# A nanobody against a NIPSNAP domain

A tryptophan projects from one helix of the target, near a strand, a short loop and a helical stretch rich in lysine. This surface belongs to a NIPSNAP domain-containing protein from Bacteroidota (the sequence may be one domain of it), and the binder is a nanobody. Every structure and outcome here is computed, with no laboratory measurement behind it.

Target: MAFHNKETSIESPIHQLRIYQVPKENRMVFHERFRDHAHRIMKKYGFNIVSIWESNFNNKVEFVYLLEWKDKKTMENAWKNFMADQEWKDIKKESSKIHGTFVENIEDRTLMLTDYSPQKKLLKE

Starting nanobody: QVQLVESGGGLVQAGGSLRLSCAASGFTSPPEGEYWYRQAPGKEREWVAAIFSDDGDTRYADSVKGRFTISRDNAKNTVYLQMNSLKPEDTAVYYCNVMGKVSPFSFRAYWGQGTQVTVSA

Predicted structure:
């Protein structure tokens, strides 16, 4: 006799947590580039930003934002298209007169809502 | 592990030339861009040149434009900075720098230890 060992899950969005360690001297220019350019171009490719934060952790400036995706394939395609966008490529190259690596580290974590989370999606609508 | 090793620095007379090398190892995929920076005593580190792997485009700081050339040898995984018509104000420690992919969406900045360039009058 075989037992069903099936995990029953309700299809729910996935979340992508992005954590950038930003040198203090690049803080203002980094925020300007994200606010004025990256955010707009990301929206063009279907990025859904839940929130954007800044923190001071271990004496470093951290820029943090959370994305909500329908599924992993949607996430991967959107990133591919965003990274291939010519306007975004040109903006990054123009930033080269600052530190060429604008940030010291970029961490990325895929998160899944648990079935006991108060919200089943984080974006309104 | 990722390593960046600069070489080719030294003492040279004004008007002379040097070629710096940055040998890279341990990357799992090609970096998006590779950069040269320099830092003179008592000054902040400043960007000098960049080369981008997607199209081979190059960019230069105004202070070195026309005198310095960045290039890449893909077979050797090495980036070069050809410095011509050197001036005393080019005296600095020169660093190579890359943003290396750690995983599909994670990245880390890597720096070499630097190589000293001294330009005498």
């Amino acid at each position: 006799m075989a037992f069903h060992n099936k995990e029953t899950s309700i299809e729910s969005p996935i979340h992508q947590l992005r954590i950038y360690q930003v040198p203090k001297e690049n803080r203002m220019v980094f925020h300007e580039r994200f606010r004025d350019h990256a955010h707009r171009i990301m929206k063009k490719y279907g990025f859904n930003i839940v929130s954007i934060w800044e923190s001071n952790f271990n004496n470093k400036v951290e820029f943090v934002y959370l994305l909500e995706w329908k599924d992993k394939k949607t996430m991967e395609n959107a990133w591919k298209n965003f990274m291939a966008d010519q306007e975004w490529k040109d903006i990054k190259k123009e930033s080269s007169k600052i530190h060429g690596t604008f940030v010291e580290n970029i961490e990325d974590r895929t998160l899944m809502l648990t079935d006991y989370s108060p919200q089943k999606k984080l974006l309104k609508e | 592990q990722v390593q960046l090793v600069e070489s080719g620095g030294g003492l040279v007379q004004a008007g002379g030339s040097l070629r710096l090398s940055c040998a890279a190892s341990g990357f799992t995929s090609p970096p998006e861009g590779e950069y040269w920076y320099r830092q003179a005593p008592g000054k902040e580190r400043e960007w000098v040149a960049a080369i981008f792997s997607d199209d081979g485009d190059t960019r230069y700081a105004d202070s070195v434009k026309g005198r310095f050339t960045i290039s890449r040898d893909n077979a050797k995984n090495t980036v070069y900075l050809q410095m011509n018509s050197l001036k005393p104000e080019d005296t600095a420690v020169y660093y190579c720098n890359v943003m290396g992919k750690v995983s599909p969406f994670s990245f880390r900045a890597y720096w070499g230890q630097g190589t000293q360039v001294t330009v005498s009058a």

Numbering runs sequentially along each chain, without an antibody scheme. Each variant is made from the current lead, the best design so far, and compared with it. All replacements are in the binder.

## CDR3 and the target's helices

The first replacement is S106T in CDR3, where the serine hydrogen-bonds to the backbone of target D108. The prediction is that binding goes down. Threonine packs against target I106 but loses the hydrogen bond, perhaps because its extra methyl group misdirects the hydroxyl.

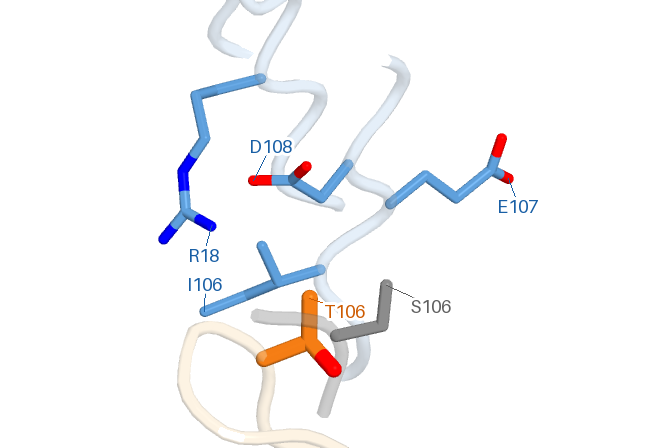
S106T near target R18, I106 and D108, with the old side chain gray, the new one orange and target residues blue. In every panel, a dashed line is a polar contact in that particular model; only those that persist from model to model count as bonds in the text.

The next variant combines F52W, R59W and F105R. In CDR2, F52 and R59 both rest on target K93, and R59 also pairs with target E94. In CDR3, F105 packs against target M75, W79 and D108. The variant behaves in the model as an improved binder and becomes the current lead.

W52 now covers target K93 and S96, and W59 covers K93 and K97. Broad rings suit the long hydrocarbon stems of lysines, and removing R59 takes a positive charge away from them. R105 keeps the backbone hydrogen bond to target R18, lies against W79 and forms a salt bridge with D108. Any of these changes may contribute.

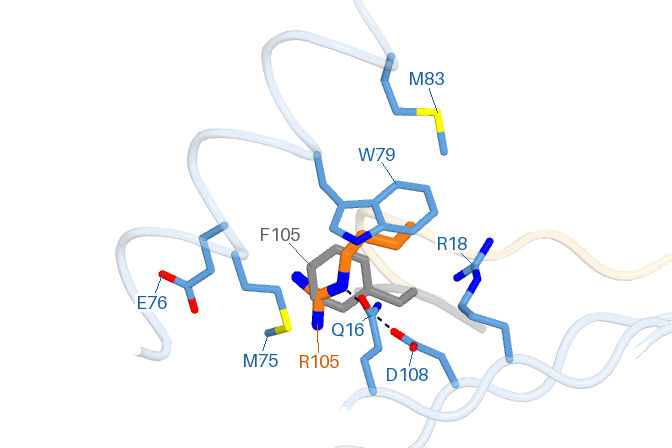
F105R near target R18, M75, W79 and D108.

## Around binder positions 35 and 106

Y35 in CDR1 hydrogen-bonds to target S96 and packs on target G100. If you make Y35P, predicted binding falls. Proline only grazes target T101, and it probably lacks the reach to cover this loop.

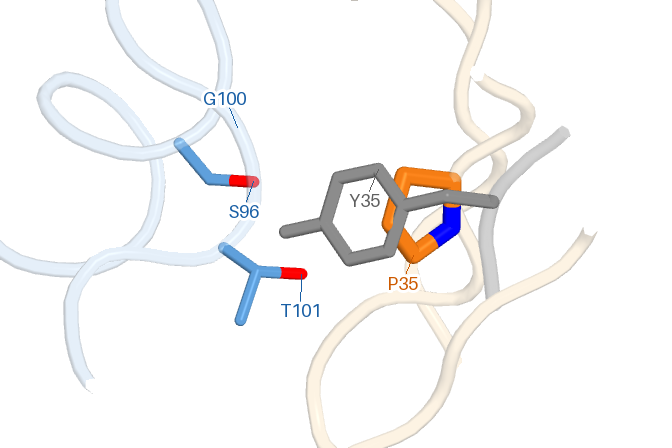
Y35P near target S96, G100 and T101.

Another variant joins S106T to the reversions W59R and R105F. In the current lead, W59 lies on target K93 and K97, R105 engages R18, W79 and D108, and S106 brushes R18, I106 and D108. Modelled binding is greatly impaired. F105 returns to target M75 and T106 packs on I106 and D108, but the salt bridge from position 105 is gone and R59 sits close to the like charge of K97. Repulsion is plausible, though the three effects cannot be separated.

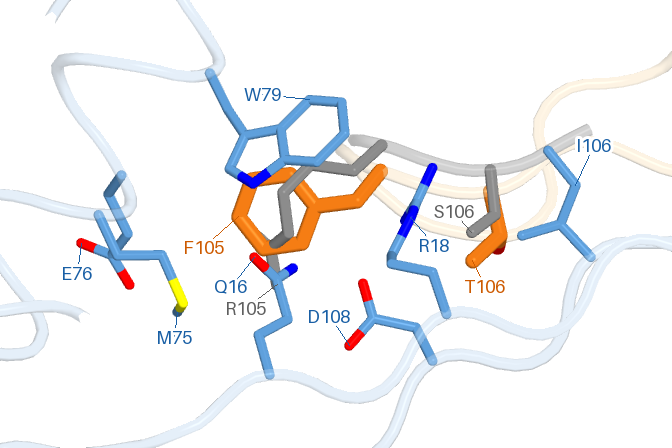
R105F and S106T near target R18, M75, W79, I106 and D108.

Y35Q, P104V and A109Q come together. Y35 contacts target S96 and G100, P104 has no steady partner, and A109 pairs backbone to backbone with target E104. Predicted binding drops steeply. The model cannot place this variant with confidence, so no contacts are available to single out a cause.

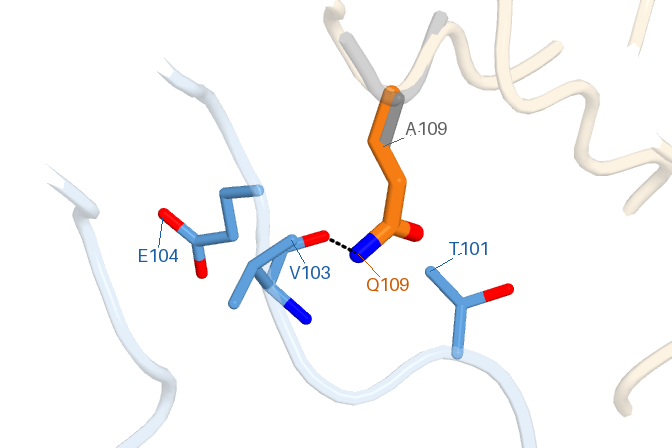
A109Q near target T101, V103 and E104.

S106L puts leucine where serine lightly touches target R18, I106 and D108. This variant is predicted to be a compromised binder. Leucine adds packing on target I106 and D108, while binder R105 ends up near the like charge of target R18. Together with the threonine result, this suggests that extra bulk here disturbs the fit of CDR3.

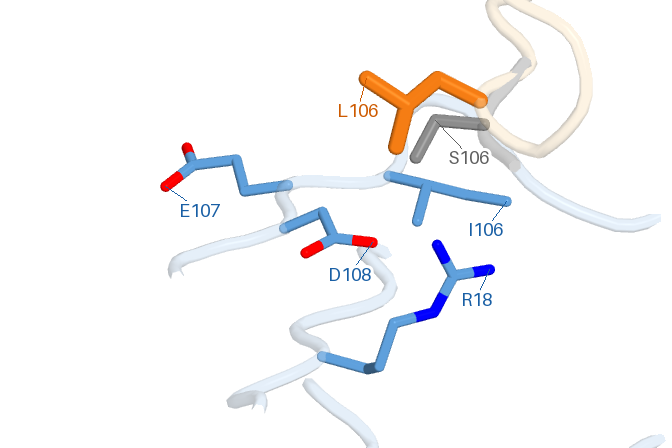
S106L near target R18, I106 and D108.

W52A, W59S and S106F replace both tryptophans on the lysine-rich helix and that same lightly engaged serine. With all three made, expected binding falls sharply. The pose shifts: A52 has no steady contact, S59 scarcely reaches target K93, and F106 lies on target E107. Lost aromatic cover and added bulk could both be responsible.

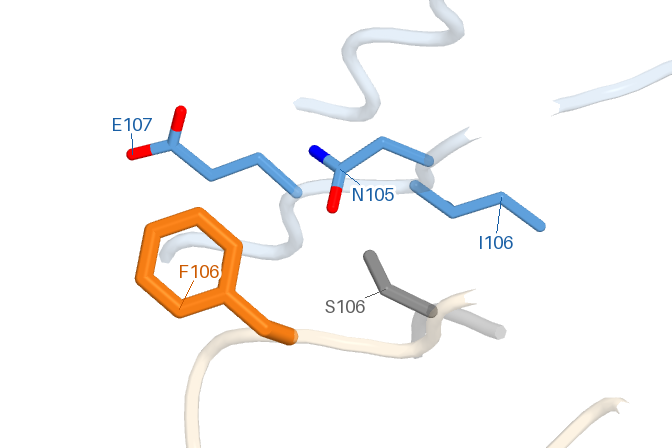
S106F near target N105, I106 and E107, with the old binder laid onto the new pose.

## The CDR3 loop and CDR1

P104G replaces a CDR3 proline that makes no steady contact with the target. Predicted binding improves, and this variant becomes the current lead. Glycine has no steady partner either. Elsewhere, binder M99 gains packing on target I106, while the R105 salt bridge and the hydrogen bond from binder Y37 to target T101 disappear. The contacts do not clearly explain the gain; a freer backbone may let the loop settle more comfortably.

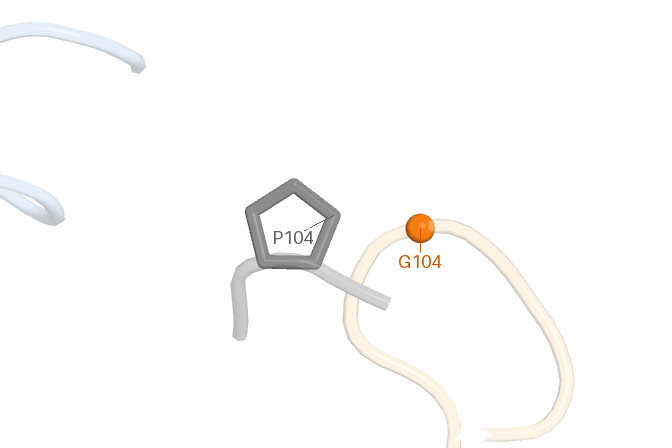
P104G, with the old binder laid onto the new pose and no target residue close enough to draw.

G100A alters the binder's own G100, which also lacks a steady contact. Modelled binding stays put. Alanine remains uninvolved, and hydrogen bonds from binder Y37 to target T101 and binder R108 to target N105 appear without evident benefit. The current lead keeps glycine.

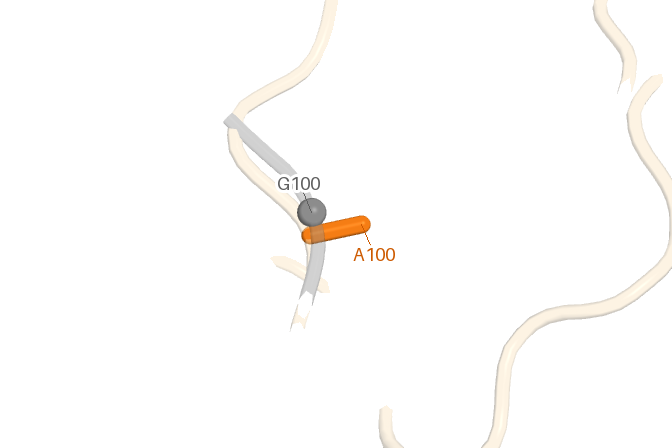
G100A in the binder, with no target residue close enough to draw.

Y35R replaces the tyrosine, which now hydrogen-bonds to target S96 and packs on S96, G100 and T101. The variant is predicted to be a severely compromised binder. Arginine retains the hydrogen bond and most of the packing partners, so the contacts alone explain little. A flat, neutral ring probably fits this glycine-containing loop better than a flexible, positive side chain beside a lysine-rich helix.

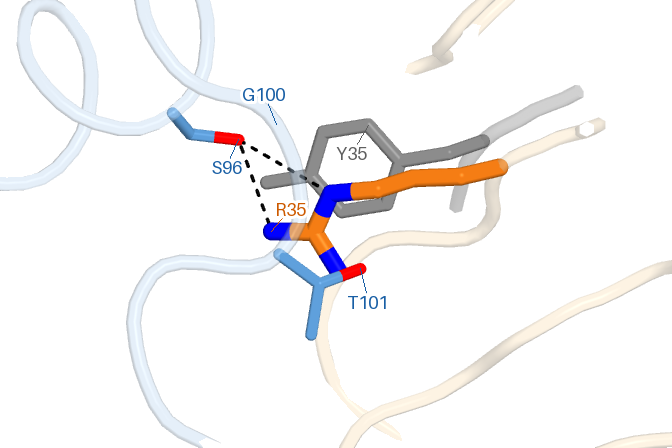
Y35R near target S96, G100 and T101.

S29 in CDR1 has no steady contact with the target. If you make S29F, predicted binding is about the same. The ring finds no partner, although binder Y35 gains hydrogen bonds to the target backbone at S96 and G100. The replacement is not carried forward.

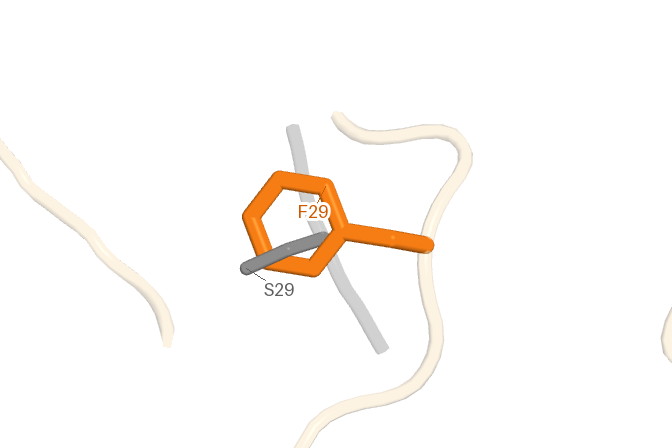
S29F, with no target residue close enough to draw.

## The lysine-rich helix and the rim of the interface

E32R, D55E and R108N are made together. Binder E32 and D55 form salt bridges with target K92 and K93, respectively, while R108 skims target E104 and N105. Computed binding is heavily impaired, and no reliable pose emerges. Reversing a charge beside K92 is a reasonable suspect, but this variant does not isolate it.

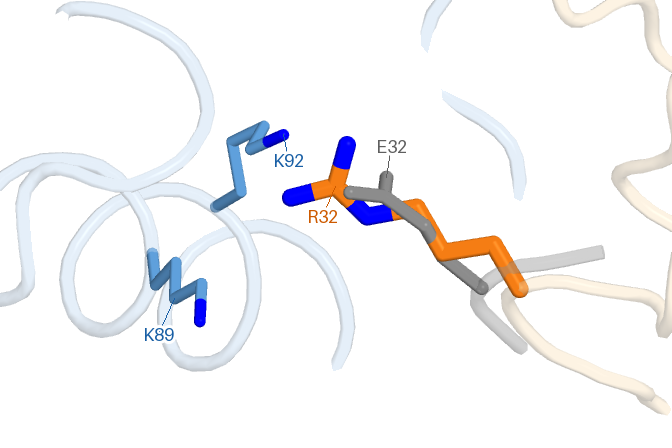
E32R near target K89 and K92, with the variant laid onto the earlier design's pose.

M99L changes a CDR3 methionine that packs on target T101, V103, N105 and I106. Expected binding holds level. Leucine keeps only T101 and V103, which suggests that a hydrophobic side chain reaching these is sufficient. Methionine stays in the current lead.

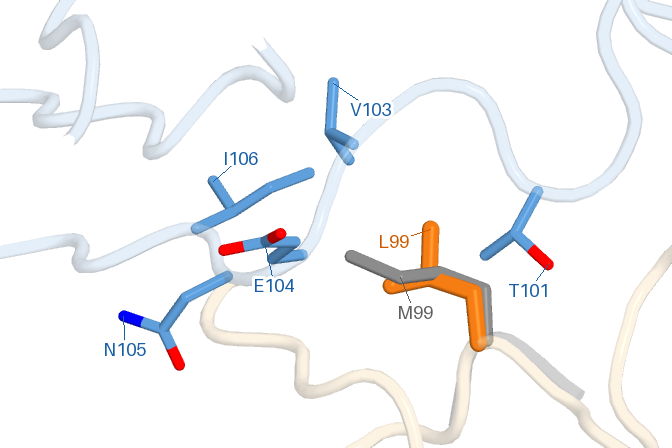
M99L near target T101, V103, N105 and I106.

W52G removes the ring that lies on target K93 and S96. The variant is modelled as a far weaker binder. Glycine makes no steady contact, and the salt bridge from binder E32 to target K92 is also lost. This single replacement supports a major role for a large side chain at 52, although it does not show that tryptophan surpasses the original phenylalanine.

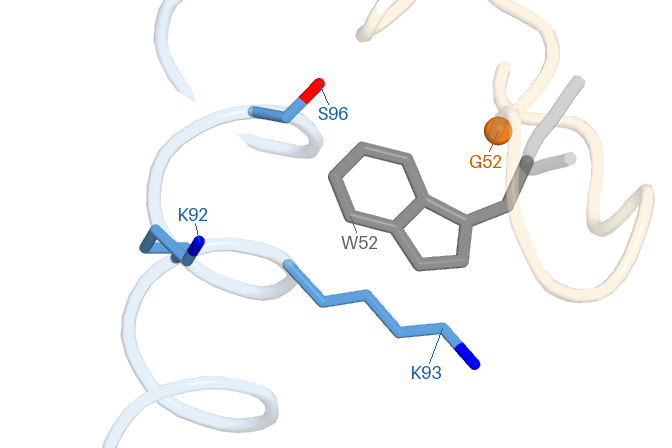
W52G near target K92, K93 and S96.

Binder K101 in CDR3 has no steady partner. If you make K101Q, predicted binding hardly moves. Glutamine likewise stays clear of the target, so the charge here seems unimportant, and the current lead keeps lysine.

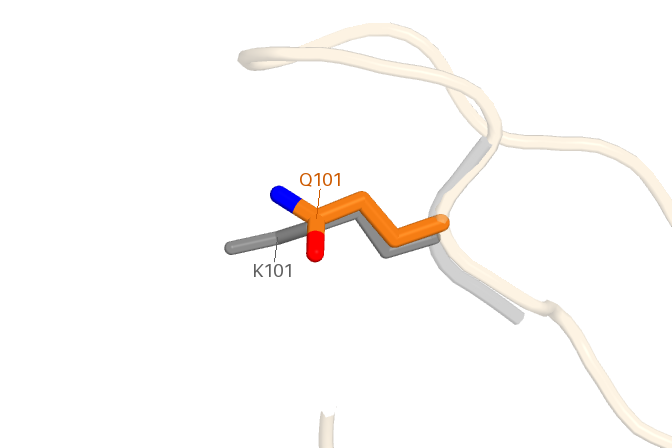
K101Q, with no target residue close enough to draw.

W59D, N97L and R105T span the interface. W59 covers target K93, S96 and K97; N97 hydrogen-bonds to T101; and R105 contacts R18, W79 and D108. Predicted binding is greatly impaired, and the model finds no trustworthy pose. Aspartate might seem to suit lysines, but any such benefit cannot be judged when two large side chains and a hydrogen-bonding amide are lost at once.

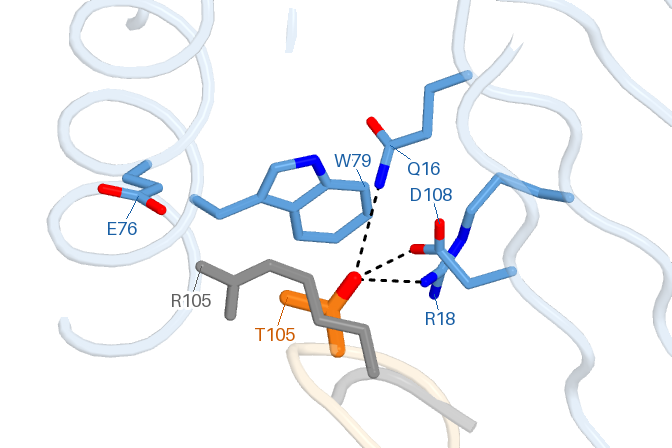
R105T near target R18, W79 and D108.

P31I replaces a CDR1 proline with no steady target contact. The prediction is that binding goes up, making this the current lead. Isoleucine has no steady contact of its own. Binder Y35 now hydrogen-bonds to the backbone of target S96 and G100, and binder Y37 regains its bond to T101. S29F produces these same bonds without a gain, so they are an incomplete explanation; a change in CDR1 shape may contribute.

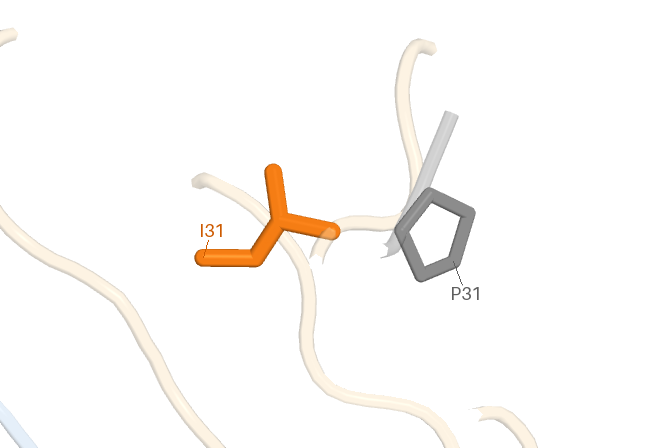
P31I, with no target residue close enough to draw.

## The assembled interface

The best design overall carries P31I, F52W, R59W, P104G and F105R. It has a confidently modelled interface and is predicted to bind far better than the starting nanobody.

Final nanobody: QVQLVESGGGLVQAGGSLRLSCAASGFTSPIEGEYWYRQAPGKEREWVAAIWSDDGDTWYADSVKGRFTISRDNAKNTVYLQMNSLKPEDTAVYYCNVMGKVSGRSFRAYWGQGTQVTVSA

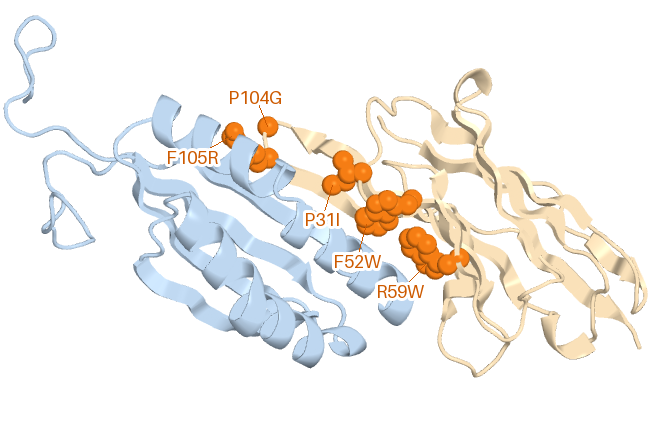
The final complex, with the target pale blue, the binder pale orange and side chains that differ from the start as orange spheres.

## What the target wants

On the helix bearing target K92, K93, S96 and K97, the predictions favor broad aromatic side chains at binder 52 and 59, with binder D55 and D57 supplying opposite charge. At the adjoining target G100 and T101, they favor tyrosine at binder 35, supported by Y37 and N97. Methionine or leucine at binder 99 serves against target V103.

Binder F107 and A109 pair through their backbones with target I106 and E104. Beside them, serine is preferred at binder 106. Arginine at 105 fits against target W79 and D108, though it is never tested alone. Away from direct contact, the predictions favor isoleucine at binder 31 and glycine at 104 over proline, while the replacements tried at binder 29, 100 and 101 make little difference.

The predictions argue against enlarging S106, stripping the ring from position 52, or exchanging Y35 for proline or arginine. Less certainly, they discourage placing positive charge beside the target's lysines.